Supplementary note: sequential side-chain changes in a three-helix minibinder against a bacterial recombinase domain

The target is a recombinase domain-containing protein from Bacteria, and the site considered here poses a mixed chemical problem. Its helices present a greasy surface, made up of Met78, Val80, Leu82 and Phe86, but charged residues are set in and around it: Lys70, Lys71 and Lys79 are basic, while Glu29 and Asp83 are acidic. A binder has to cover the greasy part without leaving those charges poorly matched. No experiment was performed, so the structures, and every effect on binding, are a model's predictions.

Target sequence: MKLPYGYVLAGEEIIVHEGKADVVRSIFEYYLVGASLGKIVDMLFAKSIPSPTGNPKWTRAAVDKLLTNKKYIPIVGMKVYLDTQFEKGHRCNVDYDKAGHPRKSTRYQSSSIEME

Starting minibinder sequence: SNNVSTPAEQKEFNEKFMPYYRAWKRIIREKVKNGESLKDIQREMRPIVFAGSLKLATEFSPPEHVEKYTDILTDITQSVLRDFIKDLLAQ

Predicted starting complex, target first:
């Protein structure tokens, strides 16, 4: 059984590893203040924080996976997690709009289905 | 542009979110007790979660972000509640 980074088994209970939880909080915080995934990777490496698999350096994919994992809501809180998902969508939509390509809004599909 | 909230705003949101979450779980417990399936419960909960999410988004985000915040909060919450429903059905 694999636990998400930041969680450990203590006897029969799954508990938060506070040192790793601080790392998780830092990753979300840096992302929300504007850091790229690559910048976050560099920050973690500079602090000698190994990846969840034990590698000296995280991958950008591993940071991205962490930022999307709802299992971190108990560690960072709903507002931080919500803002992170909003910011991720914003960065994607801004880049798409700068390229001049149209995009579909998931809001229209969700809203029209649900607002009966 | 970046939408950075302060620690105080984060705390206020989380405190106002929790009563909605508790109320939604209470509704779900009744639906499970009544024998409803996971699929039916999720379908029926989505408009209820959306309504609460809209109120929260209206209070905590700029008007131009309200629609997207509401959709994202609804999706996150439905995903979390899906796990809760699965746990109840497994008991």
């Amino acid at each position: 059984m694999k636990l998400p980074y930041g969680y450990v088994l203590a006897g029969e209970e799954i508990i938060v590893h506070e040192g790793k939880a601080d790392v998780v909080r830092s990753i979300f915080e840096y992302y929300l203040v504007g850091a790229s995934l690559g910048k976050i990777v560099d920050m973690l490496f500079a602090k000698s924080i190994p990846s969840p698999t034990g590698n000296p350096k995280w991958t950008r994919a591993a940071v991205d996976k962490l930022l999307t994992n709802k299992k971190y809501i108990p560690i960072v809180g709903m507002k931080v997690y919500l803002d992170t998902q909003f910011e991720k969508g914003h960065r994607c939509n801004v880049d798409y709009d700068k390229a001049g390509h149209p995009r579909k809004s998931t809001r229209y599909q969700s809203s029209s289905i649900e607002m009966e | 542009s970046n939408n950075v909230s302060t620690p105080a705003e984060q705390k206020e949101f989380n405190e106002k979110f929790m009563p909605y979450y508790r109320a939604w779980k209470r509704i779900i417990r009744e639906k499970v007790k009544n024998g409803e399936s996971l699929k039916d419960i999720q379908r029926e909960m989505r408009p209820i979660v959306f309504a609460g999410s809209l109120k929260l988004a209206t209070e905590f985000s700029p008007p131009e972000h309200v629609e997207k915040y509401t959709d994202i909060l609804t999706d996150i919450t439905q995903s979390v509640l899906r796990d809760f429903i699965k746990d109840l059905l497994a008991q």

In the starting design, helices 1 and 3 of the binder met the target. Binder Phe13, Phe17, Leu73 and Ile76 covered target Met78 and its neighbors, while binder His65, Lys68, Tyr69 and Ile72 lay against target Phe86. Polar contacts sat at the edges, including a salt bridge from binder Asp83 to target Lys70. The starting design was the first current lead, and each trial below is compared with the lead of its time.

Trial 1 combined Q10R and N14D, both on helix 1. Gln10 had rested on target Lys79 and Val80, and Asn14 had hydrogen-bonded to the backbone of target Met78 and Lys79. The pair was favored by the calculation and became the current lead. Arg10 kept its predecessor's contacts and added a salt bridge with target Glu29; Asp14 kept the hydrogen bonds and also touched target Gly77. The new charge pairing at Glu29 probably helped, though the two changes were not separated.

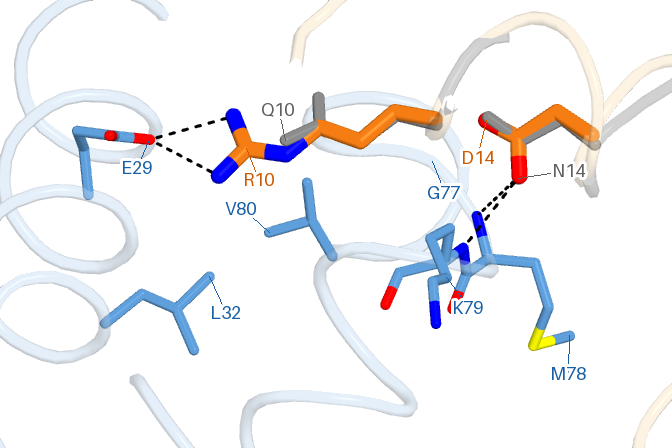
Q10R and N14D in close-up, with the old side chains gray, the new ones orange, and target Glu29, Leu32, Gly77, Met78, Lys79 and Val80 blue. Dashes in these pictures mark polar contacts in a single prediction; only those that persist from model to model count as bonds in the text.

Trial 2 made D14V and Y69L. Asp14 held the backbone hydrogen bonds just described; Tyr69, on helix 3, packed against target Leu82 and Phe86 and hydrogen-bonded to target Asp83. The double change was strongly disfavored by the calculation, and the lead stood. The model settled on no reliable bound arrangement, so there were no new contacts to read. Both replacements gave up polar groups that had been in use, which may be why.

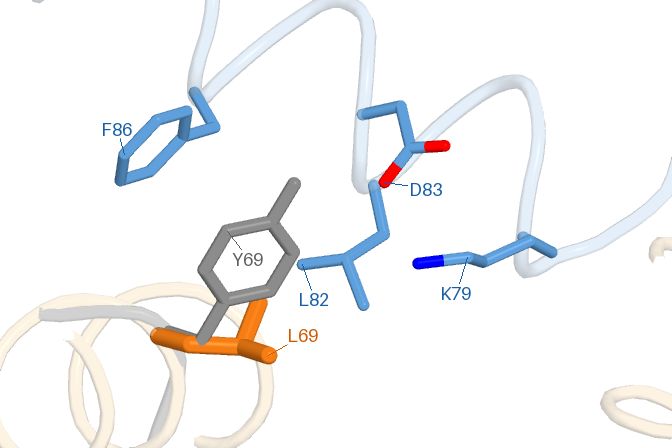
Y69L laid onto the earlier design's pose, with target Lys79, Leu82, Asp83 and Phe86.

Trial 3 joined R10Y to K68L. Arg10 paired with target Glu29 and covered Lys79 and Val80; Lys68, on helix 3, lay against target Phe86. By the score this version was far inferior, and it was dropped. Tyr10 still covered Lys79 and Val80, and Leu68 still met Phe86, so the clearest loss was the salt bridge to Glu29, which uncharged tyrosine cannot replace.

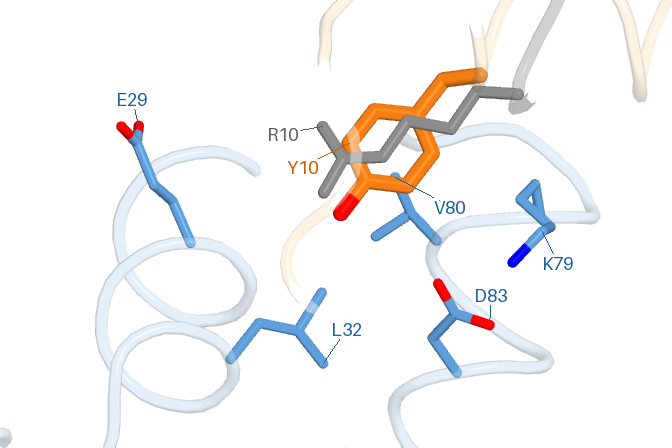
R10Y, with target Glu29, Leu32, Lys79, Val80 and Asp83.

Trial 4 repeated R10Y, this time with H65L. His65, on helix 3, packed against target Phe86. The combination was inferior by the score, and the lead was kept. Leu65 still touched Phe86 and Tyr10 again lay on Lys79 and Val80, but the binder shifted on the target and the hydrogen bond from binder Ser5 to target Asp83 disappeared. The missing charge pair with Glu29 is again a likely contributor.

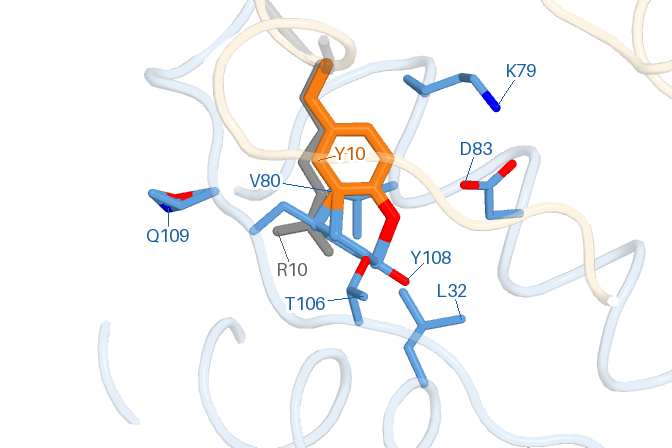
R10Y, the old binder laid onto the new pose, with target Leu32, Lys79, Val80, Asp83, Thr106, Tyr108 and Gln109.

Trial 5 shortened two side chains, R10A and V80A. Binder Val80, near the end of helix 3, had only loose contact with target Lys70 and Ile73. The calculation disfavored the pair, and it was not carried forward. Ala10 reached only Lys79, losing both Val80 and the Glu29 salt bridge. The pose moved, and binder Ser5 gained a hydrogen bond to target Lys79 while binder Ser79 lost its own to Lys70. Alanine is probably too small and too neutral for position 10.

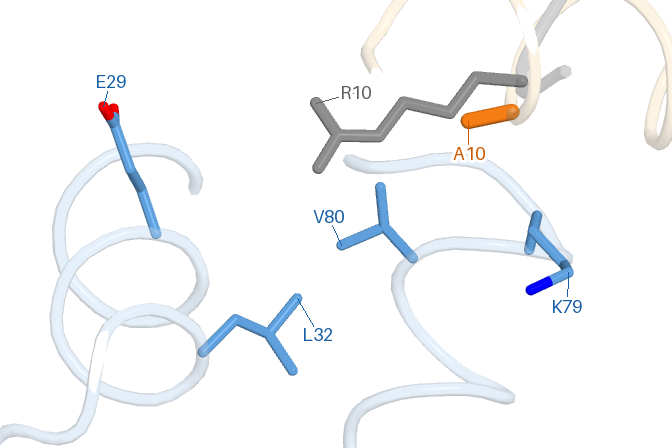
R10A, with target Glu29, Leu32, Lys79 and Val80.

Trial 6 enlarged two side chains, F17Y and I72W. Phe17, on helix 1, packed on target Met78; Ile72, on helix 3, touched target Leu82, Gln85 and Phe86. This variant scored as inferior, leaving the lead in place. Tyr17 kept Met78, but Trp72 lost Leu82, and the Ser5 hydrogen bond to Asp83 went too. Tryptophan's bulk may fit poorly at position 72.

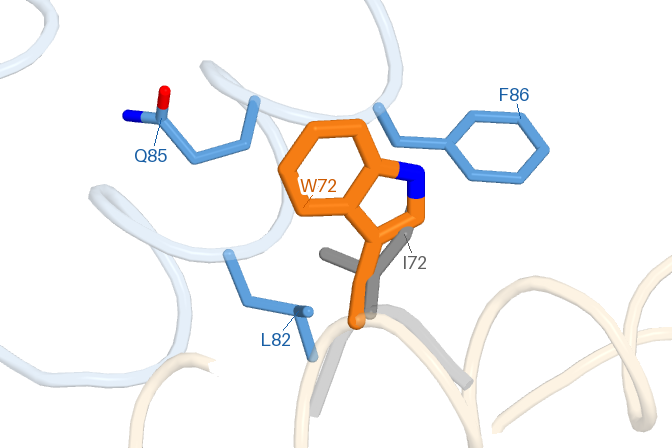
I72W, with target Leu82, Gln85 and Phe86.

Trial 7 paired F13L with Y69R. Phe13, on helix 1, spanned target Met78, Lys79 and Leu82, and Tyr69 had the contacts given above. The calculation strongly disfavored the result, and the lead was unchanged. Leu13 touched only Lys79. Arg69 formed a salt bridge with target Asp83 but also stood close to Lys79, a like charge. Lost greasy contact and that repulsion could both have counted against it.

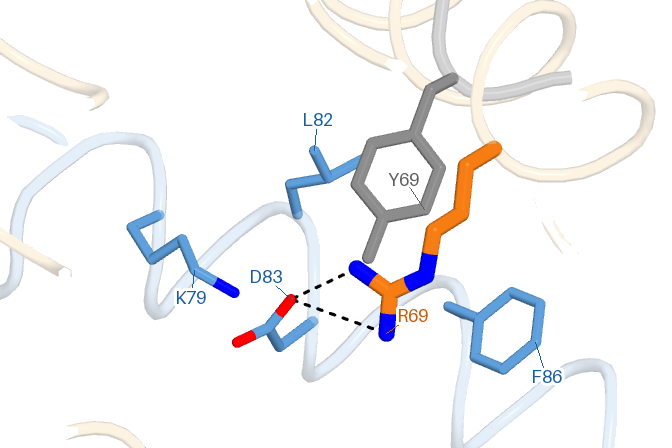
Y69R, with target Lys79, Leu82, Asp83 and Phe86.

Trial 8 changed two neighbors on helix 3, L73M and I76E. Leu73 packed on target Met78 and Leu82; Ile76 touched Met78, Tyr81, Leu82 and Gln85. The score barely separated this version from the current lead, which was retained. Both new residues lost Met78, while Glu76 gained a hydrogen bond to Tyr81. That polar gain may have offset the lost greasy contact.

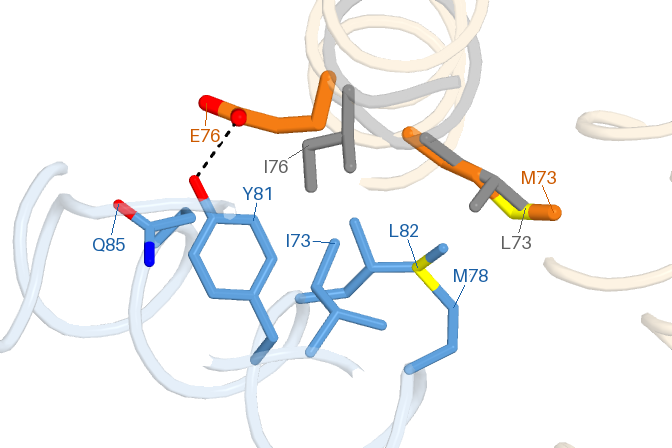
L73M and I76E, with target Ile73, Met78, Tyr81, Leu82 and Gln85.

Trial 9 tested F13I with I72L, exchanging greasy residues for other greasy residues. It was inferior by the score, and the lead remained. Ile13 held only Lys79, without the Met78 and Leu82 that Phe13 had covered, and Leu72 no longer touched Leu82. Isoleucine, smaller than phenylalanine, probably covers too little at position 13.

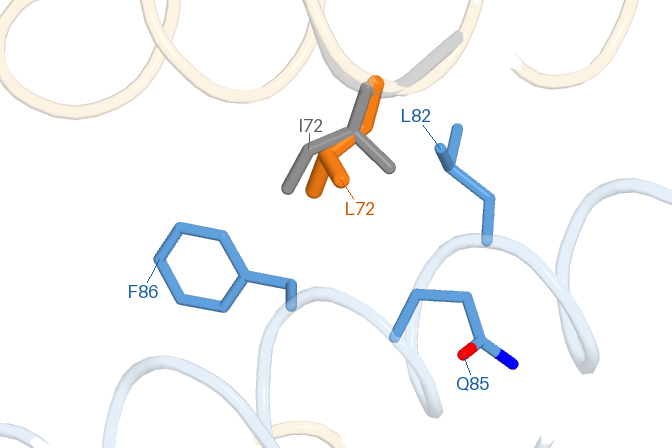
I72L, with target Leu82, Gln85 and Phe86.

Trial 10 consisted of V4L and I76V. Val4, in the loop before helix 1, touched target Val33, and Ile76 had the four contacts already listed. The pair was far inferior by the score and was set aside. Leu4 moved its contact to target Leu32, and Val76 kept Met78 and Tyr81 but lost Leu82 and Gln85. Valine's shorter side chain is a plausible cause, although the size of the drop is more than these contacts explain.

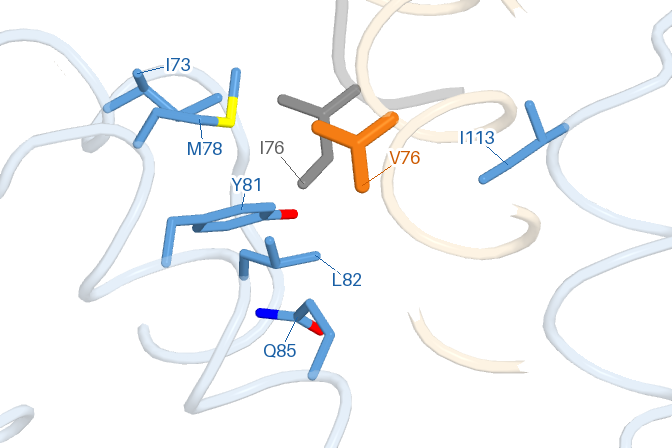
I76V, with target Ile73, Met78, Tyr81, Leu82, Gln85 and Ile113.

Trial 11 put V4E together with H65F. Val4 rested on target Val33 and His65 on target Phe86. The calculation rated the variant level with the lead, which did not change. Glu4 had no lasting contact with the target, while Phe65 still packed on Phe86. Both histidine and phenylalanine are aromatic, which may be why this position accepted the exchange.

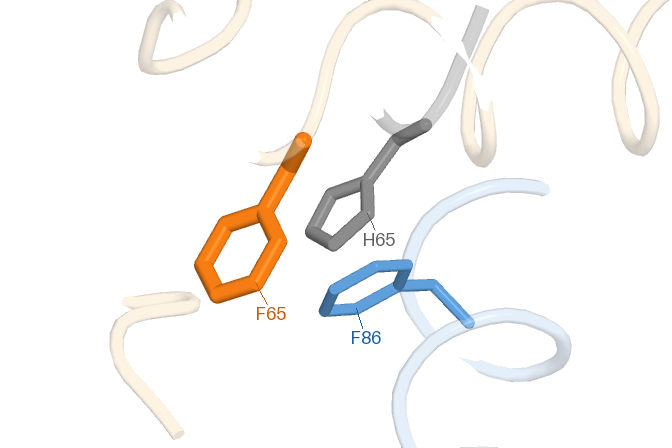
H65F, with target Phe86.

Trial 12 introduced R10M and D83S. In the current lead, binder Asp83, at the far end of helix 3, formed salt bridges with target Lys70 and Lys71, and Arg10 paired with Glu29. The double change was strongly disfavored by the calculation and went no further. Met10 still lay on Lys79 and Val80, but Ser83 hardly met Lys70, the pose shifted, and Ser5 lost its hydrogen bond to target Asp83. Charge pairing was lost at both ends, a likely reason for the fall.

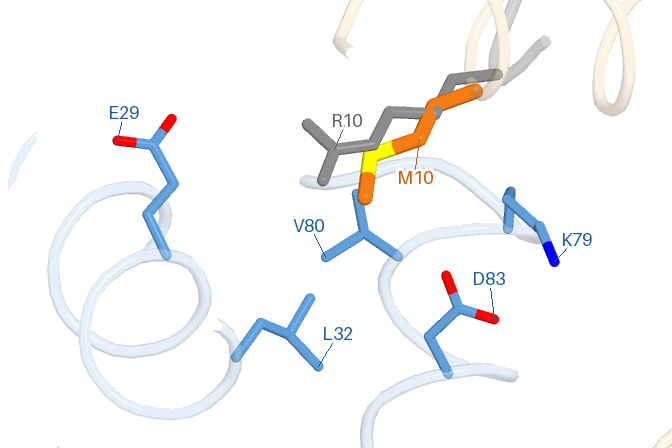
R10M, with target Glu29, Leu32, Lys79, Val80 and Asp83.

Trial 13 brought in D14I and Y69F. Asp14 held the backbone of Met78 and Lys79, and Tyr69 both packed and hydrogen-bonded. The score placed this pair far below the lead, which stayed. Again the model gave no dependable bound arrangement. Isoleucine cannot supply the hydrogen bonds of Asp14, a probable factor, but the trial does not separate it from the loss of tyrosine's hydroxyl.

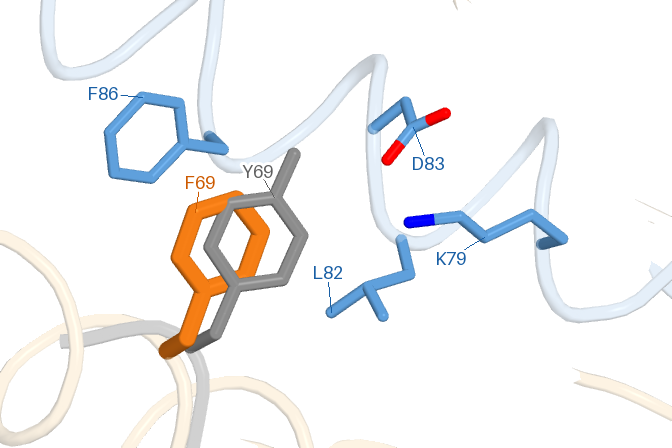
Y69F, with target Lys79, Leu82, Asp83 and Phe86.

Trial 14 trimmed two greasy residues, F17L and I72T. Phe17 had covered Met78, and Ile72 had covered Leu82, Gln85 and Phe86. The outcome was a near tie by the score, and the lead was kept. Leu17 retained Met78; Thr72 gave up Phe86 but held the other two. Tyr69 gained a hydrogen bond to target Lys79 as Ser5 lost its bond to Asp83, so gains and losses may roughly cancel.

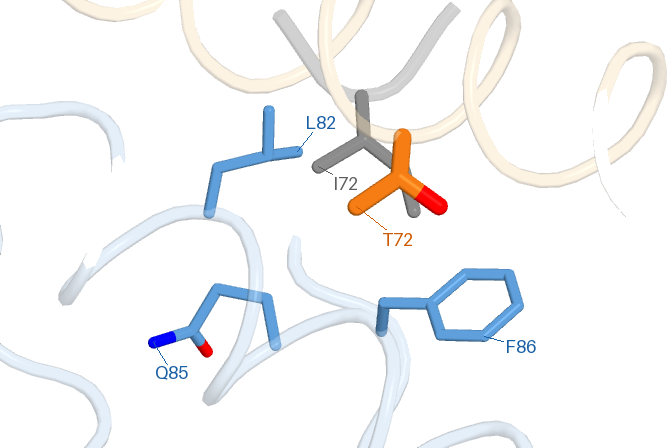
I72T, with target Leu82, Gln85 and Phe86.

Trial 15 set D14S beside Y69L. It was inferior by the score, and the lead survived. Ser14 made no stable contact, whereas Leu69 kept Leu82 and Phe86 but not the hydrogen bond to Asp83. The pose also shifted. Set against trial 2, which had the same Y69L, the smaller loss suggests that polar serine is less harmful than greasy valine at position 14.

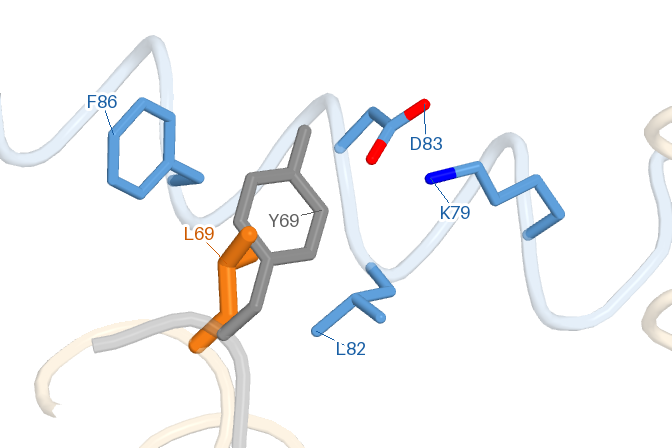
Y69L, with target Lys79, Leu82, Asp83 and Phe86.

Trial 16 made F50H and Y69S. Phe50, on helix 2, had no steady contact with the target; Tyr69 packed on Leu82 and Phe86 and hydrogen-bonded to Asp83. The pair was favored by the calculation and replaced the current lead. His50 still stood clear of the target, and Ser69 only grazed Leu82 and Phe86. The contacts do not account for the gain, and the trial cannot say which change produced it.

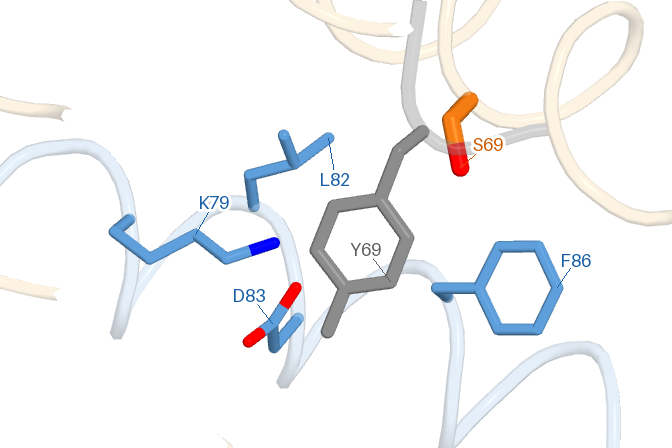
Y69S, with target Lys79, Leu82, Asp83 and Phe86.

Trial 17, built on that new lead, carried H65V and S79P. His65 packed on Phe86, and Ser79, late in helix 3, hydrogen-bonded to target Lys70 through both its backbone and its side chain. The calculation strongly disfavored the pair, and the lead held. Val65 still met Phe86, but Pro79 merely packed on Lys70. The pose shifted and Ile72 lost Gln85. Losing both hydrogen bonds to Lys70 probably contributed.

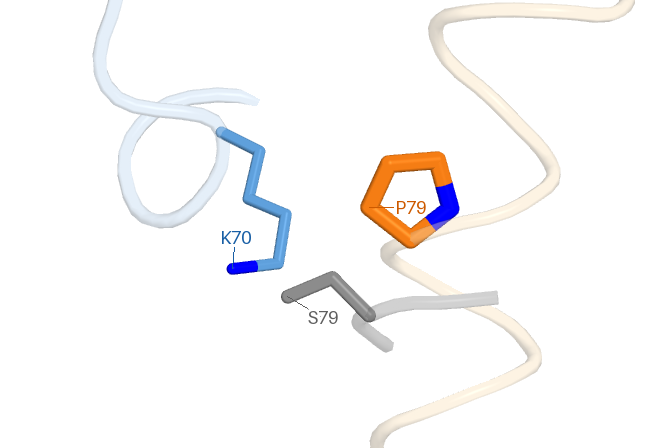
S79P, with target Lys70.

Trial 18 comprised N2D and F17W. Asn2, in the leading loop, touched nothing steadily, and Phe17 packed on Met78. By the score the variant was on a par with the lead, which was not replaced. Asp2 remained without contact and Trp17 still covered Met78, consistent with one large aromatic standing in for another.

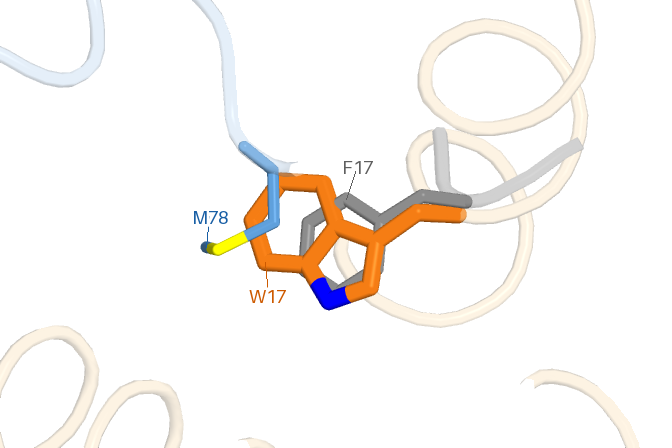
F17W, with target Met78.

Trial 19 used D14L and H65W. Asp14 had its backbone hydrogen bonds and its contact with Gly77; His65 had Phe86. The change was far inferior by the score, and the lead was unchanged. No trustworthy bound arrangement emerged. As with valine and isoleucine, leucine cannot hydrogen-bond through its side chain, which may matter here, though the effect of Trp65 is not separable.

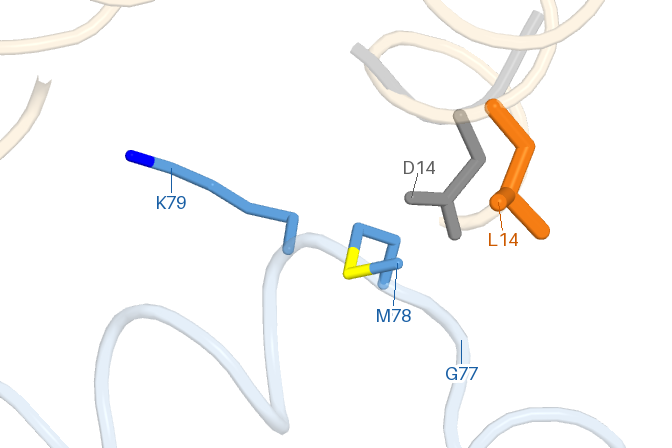
D14L laid onto the earlier design's pose, with target Gly77, Met78 and Lys79.

The best design overall was therefore the lead from trial 16, which carries Q10R, N14D, F50H and Y69S. The calculation strongly favored it over the starting design, and its interface was modelled with confidence.

Final minibinder sequence: SNNVSTPAERKEFDEKFMPYYRAWKRIIREKVKNGESLKDIQREMRPIVHAGSLKLATEFSPPEHVEKSTDILTDITQSVLRDFIKDLLAQ

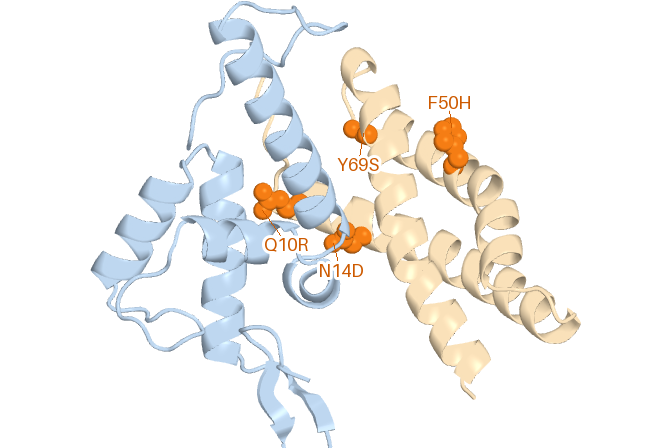
The whole final complex, with the target pale blue, the binder pale orange, and the side chains that differ from the start shown as orange spheres.

Taken together, the predictions favor a binder that covers the greasy surface and answers the charges around it. At position 10 they favor arginine, long enough to lie on target Lys79 and Val80 and charged to pair with Glu29; tyrosine, alanine and methionine all fared worse, though always beside a second change. At position 14 they favor aspartate, which holds the backbone of Met78 and Lys79; greasy residues there are best avoided, and serine also came with a loss. Near the end of helix 3, Ser79 and Asp83 both engage target Lys70, and the trials that replaced them with proline and serine fell sharply.

Among the greasy positions, phenylalanine at 13 appears worth keeping, since leucine and isoleucine covered less. Position 17 is more forgiving: leucine and tryptophan both held Met78 without a clear penalty. At 72, isoleucine is the safer choice over tryptophan or leucine, while threonine was tolerated. At 76, isoleucine or glutamate looks preferable to valine, and at 65 histidine or phenylalanine suits target Phe86. Position 69 needs the most caution: serine was part of a gain, but leucine, phenylalanine and arginine appeared only in losing pairs, so a small polar residue there is a reasonable suggestion, not a settled rule.